# Fitting a nanobody to an HxlR-type bacterial protein, one change at a time

The target is an HTH hxlR-type domain-containing protein from Bacteria.

Target sequence: MPVMNWRSNCPLSCALDVLGDKWSLLIVRDLFIHGSRTYSEFSESPEKISTNILAARLKLLTHLQLIKRVKPDSHRRGNAYELTDSGRALEPLLMAYGKWASRNLNQFNPGMTRL

Starting binder, a nanobody: QVQLVESGGGLVQAGGSLRLSCAASGFTLSTNNSHWYRQAPGKEREWVAAIYASGGSTHYADSVKGRFTISRDNAKNTVYLQMNSLKPEDTAVYYCNVVRVLDYWLADEYWGQGTQVTVSA

This is the structural model for those sequences.
């Protein structure tokens, strides 16, 4: 069981201790978009996560039961990941991030996807 | 005007089967991710199944795996949930949910009004 070093008992602080890096919510996003992804398929994301960061994030998110490994019906793809019910509960958070960003950051990134 | 209309619910005996339908208008299901959710009285809404636009892969909650099958008919713009070997614990209002995906983003989300499924012992 990984030891979480919780900075405080504030729920926002706890969420950031788990999801406040650049990568964890993108892993969740990719699983929402595709349903499941193998380790190698996560590297297809346009943000280009490094293998060291990806491995560490997948391990933590699995331990905290936000994602789970699934046994493929075929052995050709290796291990895949999908969201648990707890991980699926992050969908409103992702939507809120995107809504806020598209409304408030577009002048700093004119190429941002419009709603 | 986006609309999702669920149908096919009803009363069925344990061990029986039902097929739910979710007919979409105002957008195309084949390019979006579709889900079924359910909510039993006094409980939180829970995810049941998904069919994804890319490749049409399907995924199921553990509680329904092997008994329920999600599918999509693109010509009819309709998503189905085939529910077999029904149990009283499957009793719930079943909701269709569609998530629009645009450019690696979960752009928007739509819900139907729900259809009641009641499984008697």
């Amino acid at each position: 069981m990984p030891v979480m070093n919780w900075r405080s008992n504030c729920p926002l602080s706890c969420a950031l201790d788990v999801l406040g890096d650049k990568w964890s919510l993108l892993i969740v996003r990719d699983l929402f978009i595709h349903g499941s992804r193998t380790y190698s398929e996560f590297s297809e994301s346009p943000e280009k996560i490094s293998t060291n960061i990806l491995a560490a994030r997948l391990k933590l998110l699995t331990h905290l039961q936000l994602i789970k490994r699934v046994k493929p019906d075929s052995h050709r793809r290796g291990n895949a990941y999908e969201l648990t019910d707890s991980g699926r509960a992050l969908e409103p958070l992702l939507m809120a991030y995107g809504k806020w960003a598209s409304r408030n950051l577009n002048q700093f990134n004119p190429g941002m996807t419009r709603l | 005007q986006v609309q999702l209309v669920e149908s096919g619910g009803g009363l069925v005996q344990a061990g029986g089967s039902l097929r739910l339908s979710c007919a979409a208008s105002g957008f195309t299901l084949s390019t979006n991710n579709s889900h079924w959710y359910r909510q039993a009285p006094g409980k939180e809404r829970e995810w049941v199944a998904a069919i994804y636009a890319s490749g049409g892969s399907t995924h199921y909650a553990d509680s329904v795996k092997g008994r329920f099958t999600i599918s999509r008919d693109n010509a009819k713009n309709t998503v189905y949930l085939q529910m077999n070997s029904l149990k009283p614990e499957d009793t719930a209002v079943y909701y269709c949910n569609v998530v629009r995906v645009l450019d690696y983003w979960l752009a928007d989300e739509y819900w139907g009004q729900g259809t009641q499924v009641t499984v008697s012992a």

Every structure and every outcome below was computed by a model, and none was measured in a laboratory. Residues are counted straight along each chain as shown, not by an antibody numbering scheme.

## The CDR2 edge and the target's 33–36 turn

Round 1 made two changes in the binder's second loop, CDR2: S54Q and H59L. S54 came only marginally near target H34. H59 lay against target G35 and S36 and hydrogen-bonded to target E82. Swapped into the starting design, the S54Q/H59L pair was predicted to boost binding to the target, and it became the best design so far. Q54 made no lasting contact, while L59 rested on G35 and E82 without the hydrogen bond. N33 in CDR1 also lost its hydrogen bond to the backbone of target F32. The contacts don't explain the gain, and the two changes weren't separated.

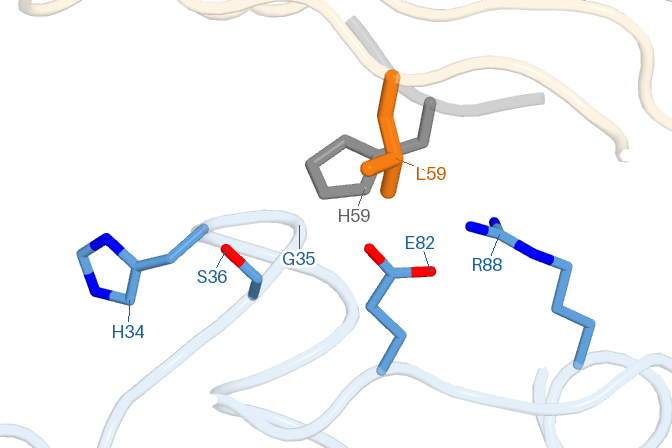
H59L beside target residues G35, S36 and E82, with the old side chain in gray, the new one in orange and the target in blue. In every panel, a dashed line is a polar contact in that particular model; a bond that most other predictions lack is treated as absent in the text.

## The CDR3 loop along the target's 91–98 helix and its C-terminal tail

Round 2 moved to the long third loop, CDR3, with A107L. The small A107 only grazed target L115. If A107L were made, predicted binding would probably be untouched, so the best design so far stayed as it was. L107 did settle against L115, but this extra greasy contact seems to have added little that the model valued.

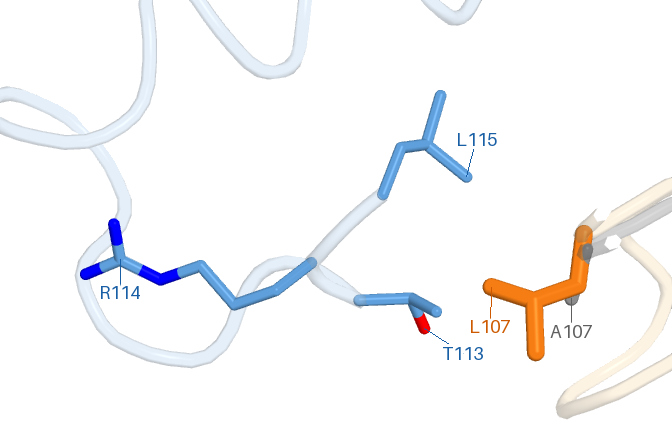
A107L near target residues R114 and L115 in the tail.

Round 3 paired V101S with L106M, also in CDR3. V101 sat against target I33, and L106 against target M95. Predicted binding strength for the V101S/L106M variant seemed lower than for the best design so far, which was kept. S101 hardly reached I33, whereas M106 touched F32, L94 and M95. One plausible reason is that small, polar serine gave up greasy contact with I33, though the pair leaves the blame unassigned.

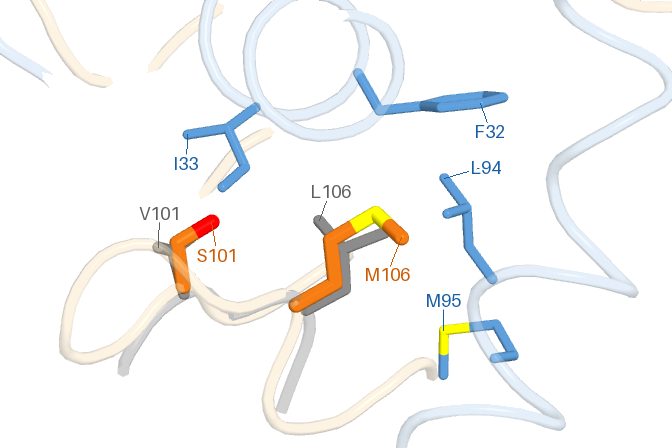
V101S and L106M, with target residues F32, I33, L94 and M95.

## Both loops together: CDR2 and the CDR3 tip

Round 4 joined L59Y in CDR2 to L102T in CDR3. L59 rested on target G35 and E82, and L102 on target T113. Under L59Y/L102T, predicted affinity for the target went down, and the best design so far stood. The model didn't settle on a reliable placement for this variant, so its contacts can't be read and the cause stays open.

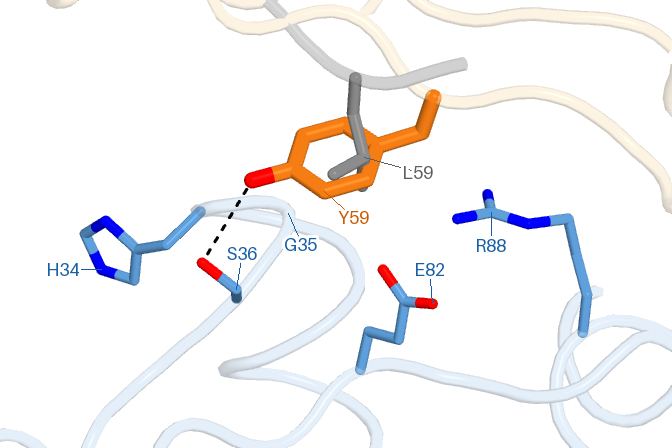
L59Y facing target residues G35, S36 and E82.

Round 5 combined Y52I in CDR2 with Y104R in CDR3. Y52 lay across target I33, H34 and G35. Y104 nestled among target R29, D30, I33, H34 and P46, with a hydrogen bond to H34. With Y52I/Y104R introduced, the model foresaw much looser binding, and the pair was dropped. No trustworthy bound arrangement emerged. R104 would bring positive charge close to the target's own R29, which may have contributed, but the round can't divide the loss between the two positions.

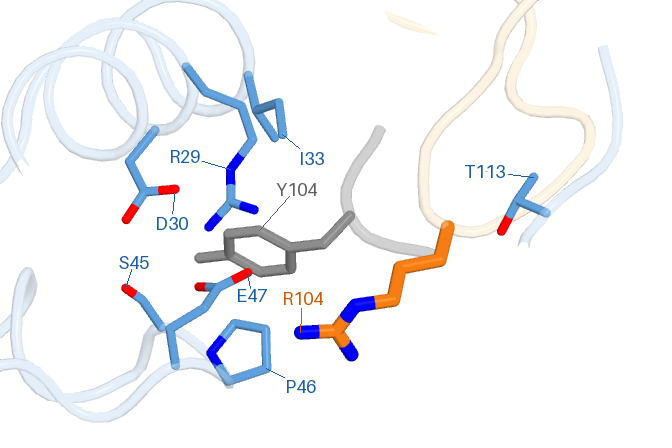
Y104R laid onto the earlier design's pose, near target residues R29, D30, I33 and P46.

Round 6 tried Y52S with E109Q. Y52 still covered target I33, H34 and G35, while E109, in CDR3, sat near target E91, which carries the same negative charge. Swapped into the best design so far, the Y52S/E109Q pair was predicted to impair binding severely, and it was not kept. Again the model gave no dependable placement. Serine is much smaller than tyrosine and has no ring to spread over this surface, a likely part of the loss. What E109Q did on its own can't be told.

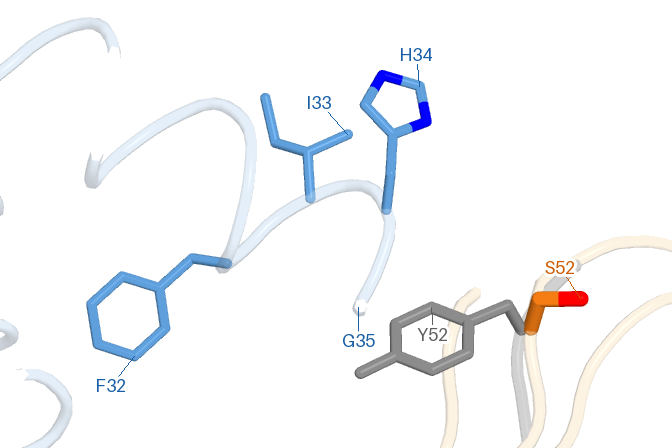
Y52S laid onto the earlier design's pose, near target residues I33, H34 and G35.

## Positions 59 and 105, at opposite sides of the interface

Round 7 brought together L59R and W105M. L59 rested on target G35 and E82; W105, in CDR3, packed against target L94, M95, G98 and L115. If L59R/W105M were made, predicted binding would probably be improved, and this variant became the best design so far. R59 kept its contact with G35 and formed a salt bridge with E82, a natural match of opposite charges. M105 still touched L94, G98 and L115. The salt bridge is a reasonable explanation, but the round doesn't show how much each change gave.

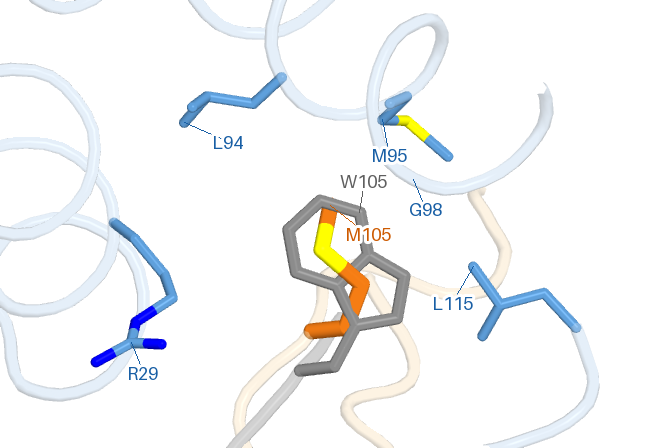
W105M among target residues L94, M95, G98 and L115.

Round 8 set M105W beside D108E. M105 lay on target L94, G98 and L115, and D108, also in CDR3, only skimmed target M95. Predicted binding strength for the M105W/D108E variant seemed far lower than for the best design so far, which remained in place. W105 regained M95 as a neighbor, and Y52 gained a hydrogen bond to target R88. Yet L106 came away from L94, and E109 from M95. The bulky tryptophan may have crowded its neighbors, although D108E was present too.

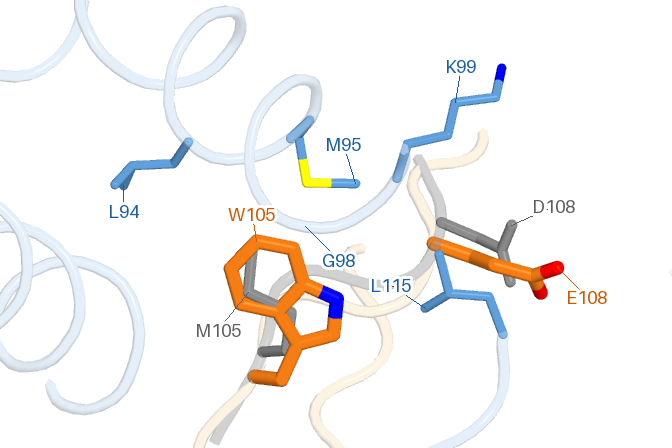
M105W and D108E near target residues L94, M95, G98 and L115.

Round 9 introduced V99R and M105I, both in CDR3. V99 came just within reach of target E91, and M105 held its place on L94, G98 and L115. Under V99R/M105I, predicted affinity for the target went down, so neither change was carried forward. R99 did form a salt bridge with E91. But I105 touched T113 instead of its former partners, and L102, L106 and E109 each lost a contact. The new charge pair apparently didn't make up for the lost packing.

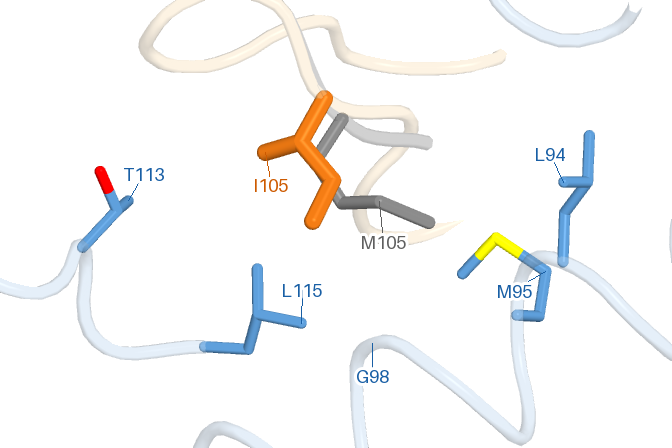
M105I with target residues L94, G98, T113 and L115.

## Tyrosine 52 and its surroundings

Round 10 made a single change, Y52K, at the residue covering target I33, H34 and G35. With Y52K introduced, the model foresaw much looser binding, and the best design so far was retained. No credible placement came out. Here the loss belongs to position 52 alone: lysine is long but has no aromatic ring, and its positive charge would lie near the target's R88.

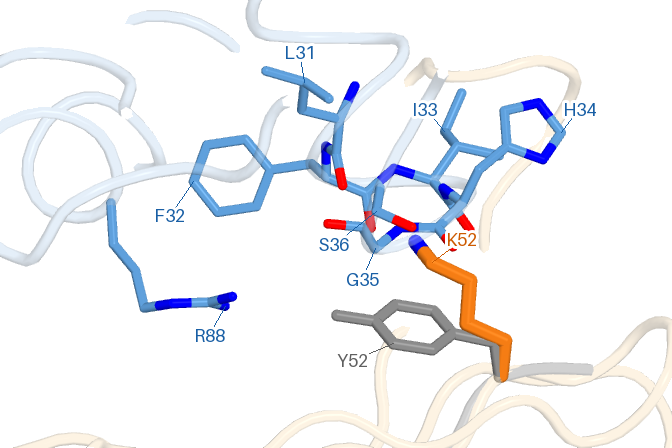
Y52K laid onto the earlier design's pose, near target residues I33, H34, G35 and R88.

Round 11 combined Q54N with E109Y. Q54 had no lasting contact with the target; E109 touched target M95 while sitting near the like-charged E91. Swapped into the best design so far, the Q54N/E109Y pair was predicted to impair binding, and it was left out. N54 was as idle as Q54, and Y109 still packed on M95. Removing the apparent charge clash with E91 brought no predicted gain, and the contacts don't say why.

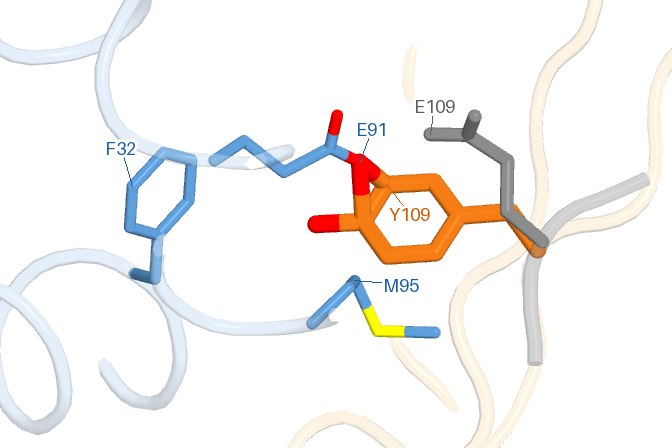
E109Y beside target residues E91 and M95.

Round 12 paired Y52G with L102I. Y52 occupied its usual place on I33, H34 and G35, and L102 lay on target T113. If Y52G/L102I were made, predicted binding would probably be badly compromised, and the best design so far held. G52 reached nothing, I102 kept T113, the binder shifted on the target, and the salt bridge between binder D62 and target K68 was lost. Glycine has no side chain to fill tyrosine's place, which probably accounts for much of this.

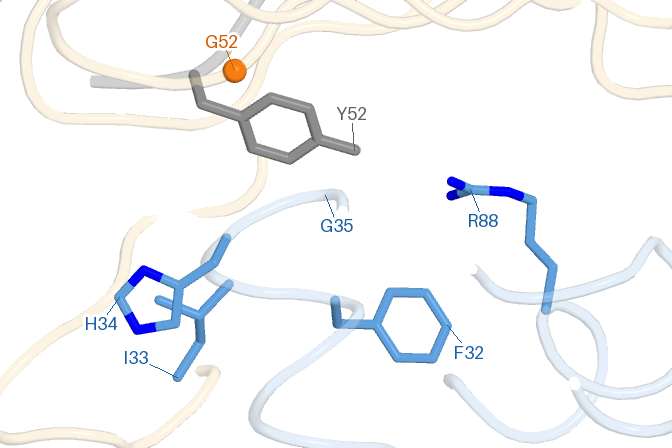
Y52G near target residues I33, H34 and G35.

## The CDR3 tip: positions 104 and 105

Round 13 changed one residue, M105Q, where methionine lay on target L94, G98 and L115. Predicted binding strength for the M105Q variant seemed higher than for the best design so far, whose place it took. The Q105 side chain hydrogen-bonded to the backbone of L94 and still rested on L115, although L106 lost M95. A side chain that can both hydrogen-bond and pack probably suits this spot, and here the credit goes to a single change.

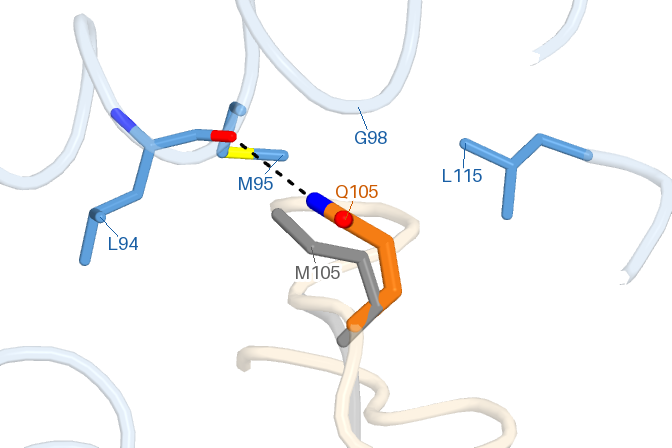
M105Q with target residues L94, G98 and L115.

Round 14 was Y104G alone. Y104 packed against target R29, I33 and P46. Under Y104G, predicted affinity for the target went down, and the change was not kept. G104 hardly met R29 or I33, and N33's regained hydrogen bond to the F32 backbone didn't compensate. The missing aromatic side chain is the likely reason.

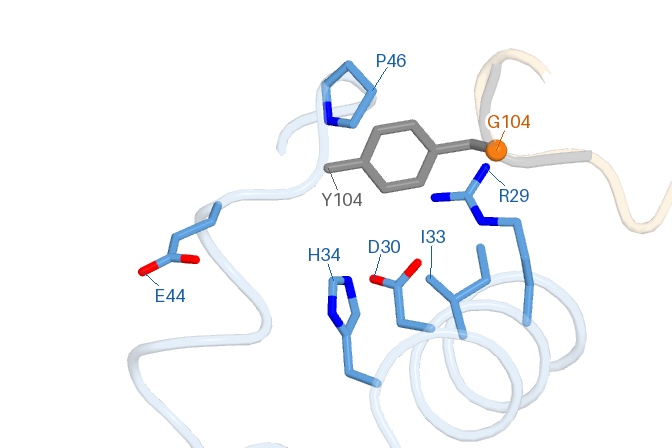
Y104G near target residues R29, I33 and P46.

## The CDR3 flank and a return to the tyrosines

Round 15 tested R100L, at a CDR3 position with no lasting target contact. With R100L introduced, the model foresaw steady binding, so the best design so far stayed. L100 touched nothing either, which fits.

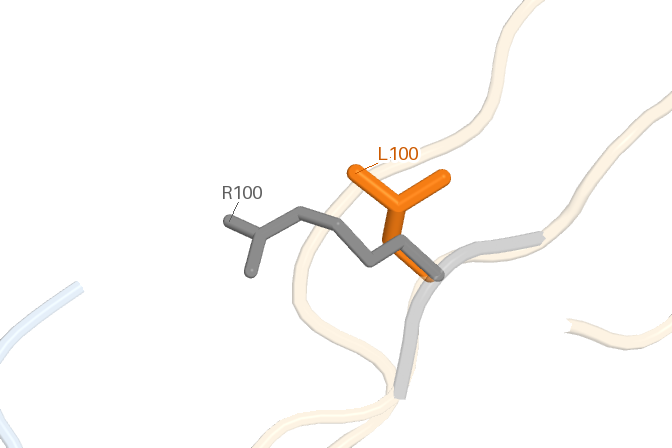
R100L, with no target residue close enough to be drawn.

Round 16 repeated R100L and added D108Q, at the residue skimming target M95. Swapped into the best design so far, the R100L/D108Q pair was not predicted to alter binding, and it was not adopted. Q108 came no closer to M95 than D108 had. As R100L alone was neutral, D108Q seems to matter little here.

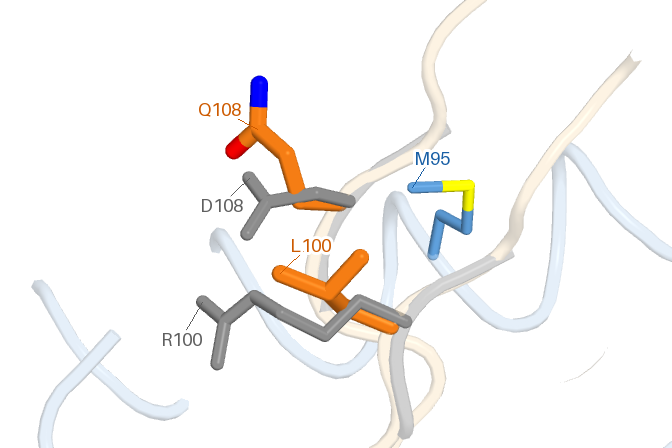
R100L and D108Q, with target residue M95.

Round 17 joined Y52L to Y104G, altering the tyrosine on I33, H34 and G35 and the one on R29, I33 and P46. If Y52L/Y104G were made, predicted binding would probably be severely compromised, and the pair was rejected. L52 found no lasting contact, G104 little, and the binder shifted. Y37 gained a hydrogen bond to target R88 and L106 a contact with M95, but L102 left T113. Losing both rings is the simplest explanation.

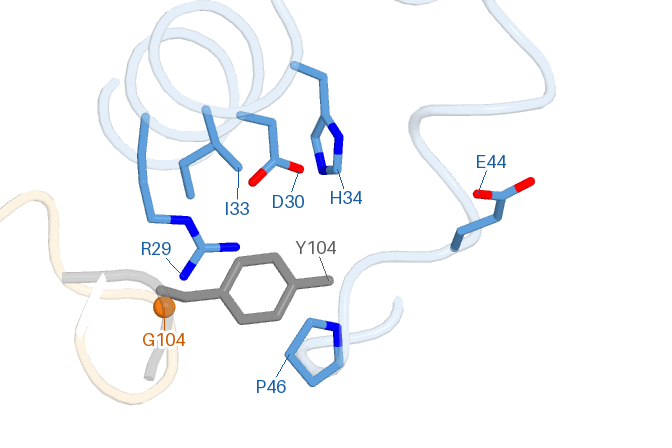
Y104G, from the pair with Y52L, near target residues R29, I33 and P46.

## The best design overall

The best design overall is the one from round 13. It differs from the start by S54Q, H59R and W105Q, and is predicted to bind far more strongly.

Final binder: QVQLVESGGGLVQAGGSLRLSCAASGFTLSTNNSHWYRQAPGKEREWVAAIYAQGGSTRYADSVKGRFTISRDNAKNTVYLQMNSLKPEDTAVYYCNVVRVLDYQLADEYWGQGTQVTVSA

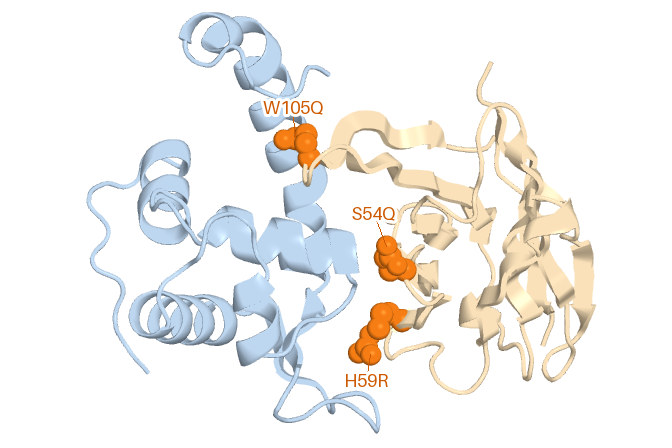
The whole final complex, with the target in pale blue, the binder in pale orange and the side chains that differ from the start as orange spheres.

## What this target wants from a binder

The predictions favor a tyrosine at 52 above all. It covers I33, H34 and G35, and every replacement tried (I, S, K, G, L) came out far worse. Only lysine was tested alone, but greasy isoleucine and leucine failed too, so hydrophobicity by itself doesn't seem to be enough. Tyrosine 104, against R29, I33 and P46, also looks worth keeping, since glycine alone cost predicted affinity.

At 59, facing E82, a positively charged arginine is favored, though its gain arrived together with W105M. At 105, glutamine is best supported: it improved on methionine by itself, pairing a hydrogen bond to L94's backbone with contact to L115. Tryptophan and isoleucine fared worse than methionine there, each with a partner change.

V101 and L102 supply greasy contacts to I33 and T113. Variants that altered them did worse, but always alongside another change, so keeping them is the cautious choice. Positions 100 and 107 appear tolerant, and 108 accepted glutamine.

Two things are best avoided: trading away the aromatic side chains at 52 and 104, and counting contacts as if each were a gain. The new salt bridge to E91 came with a predicted loss, and extra packing on L115 from position 107 changed nothing.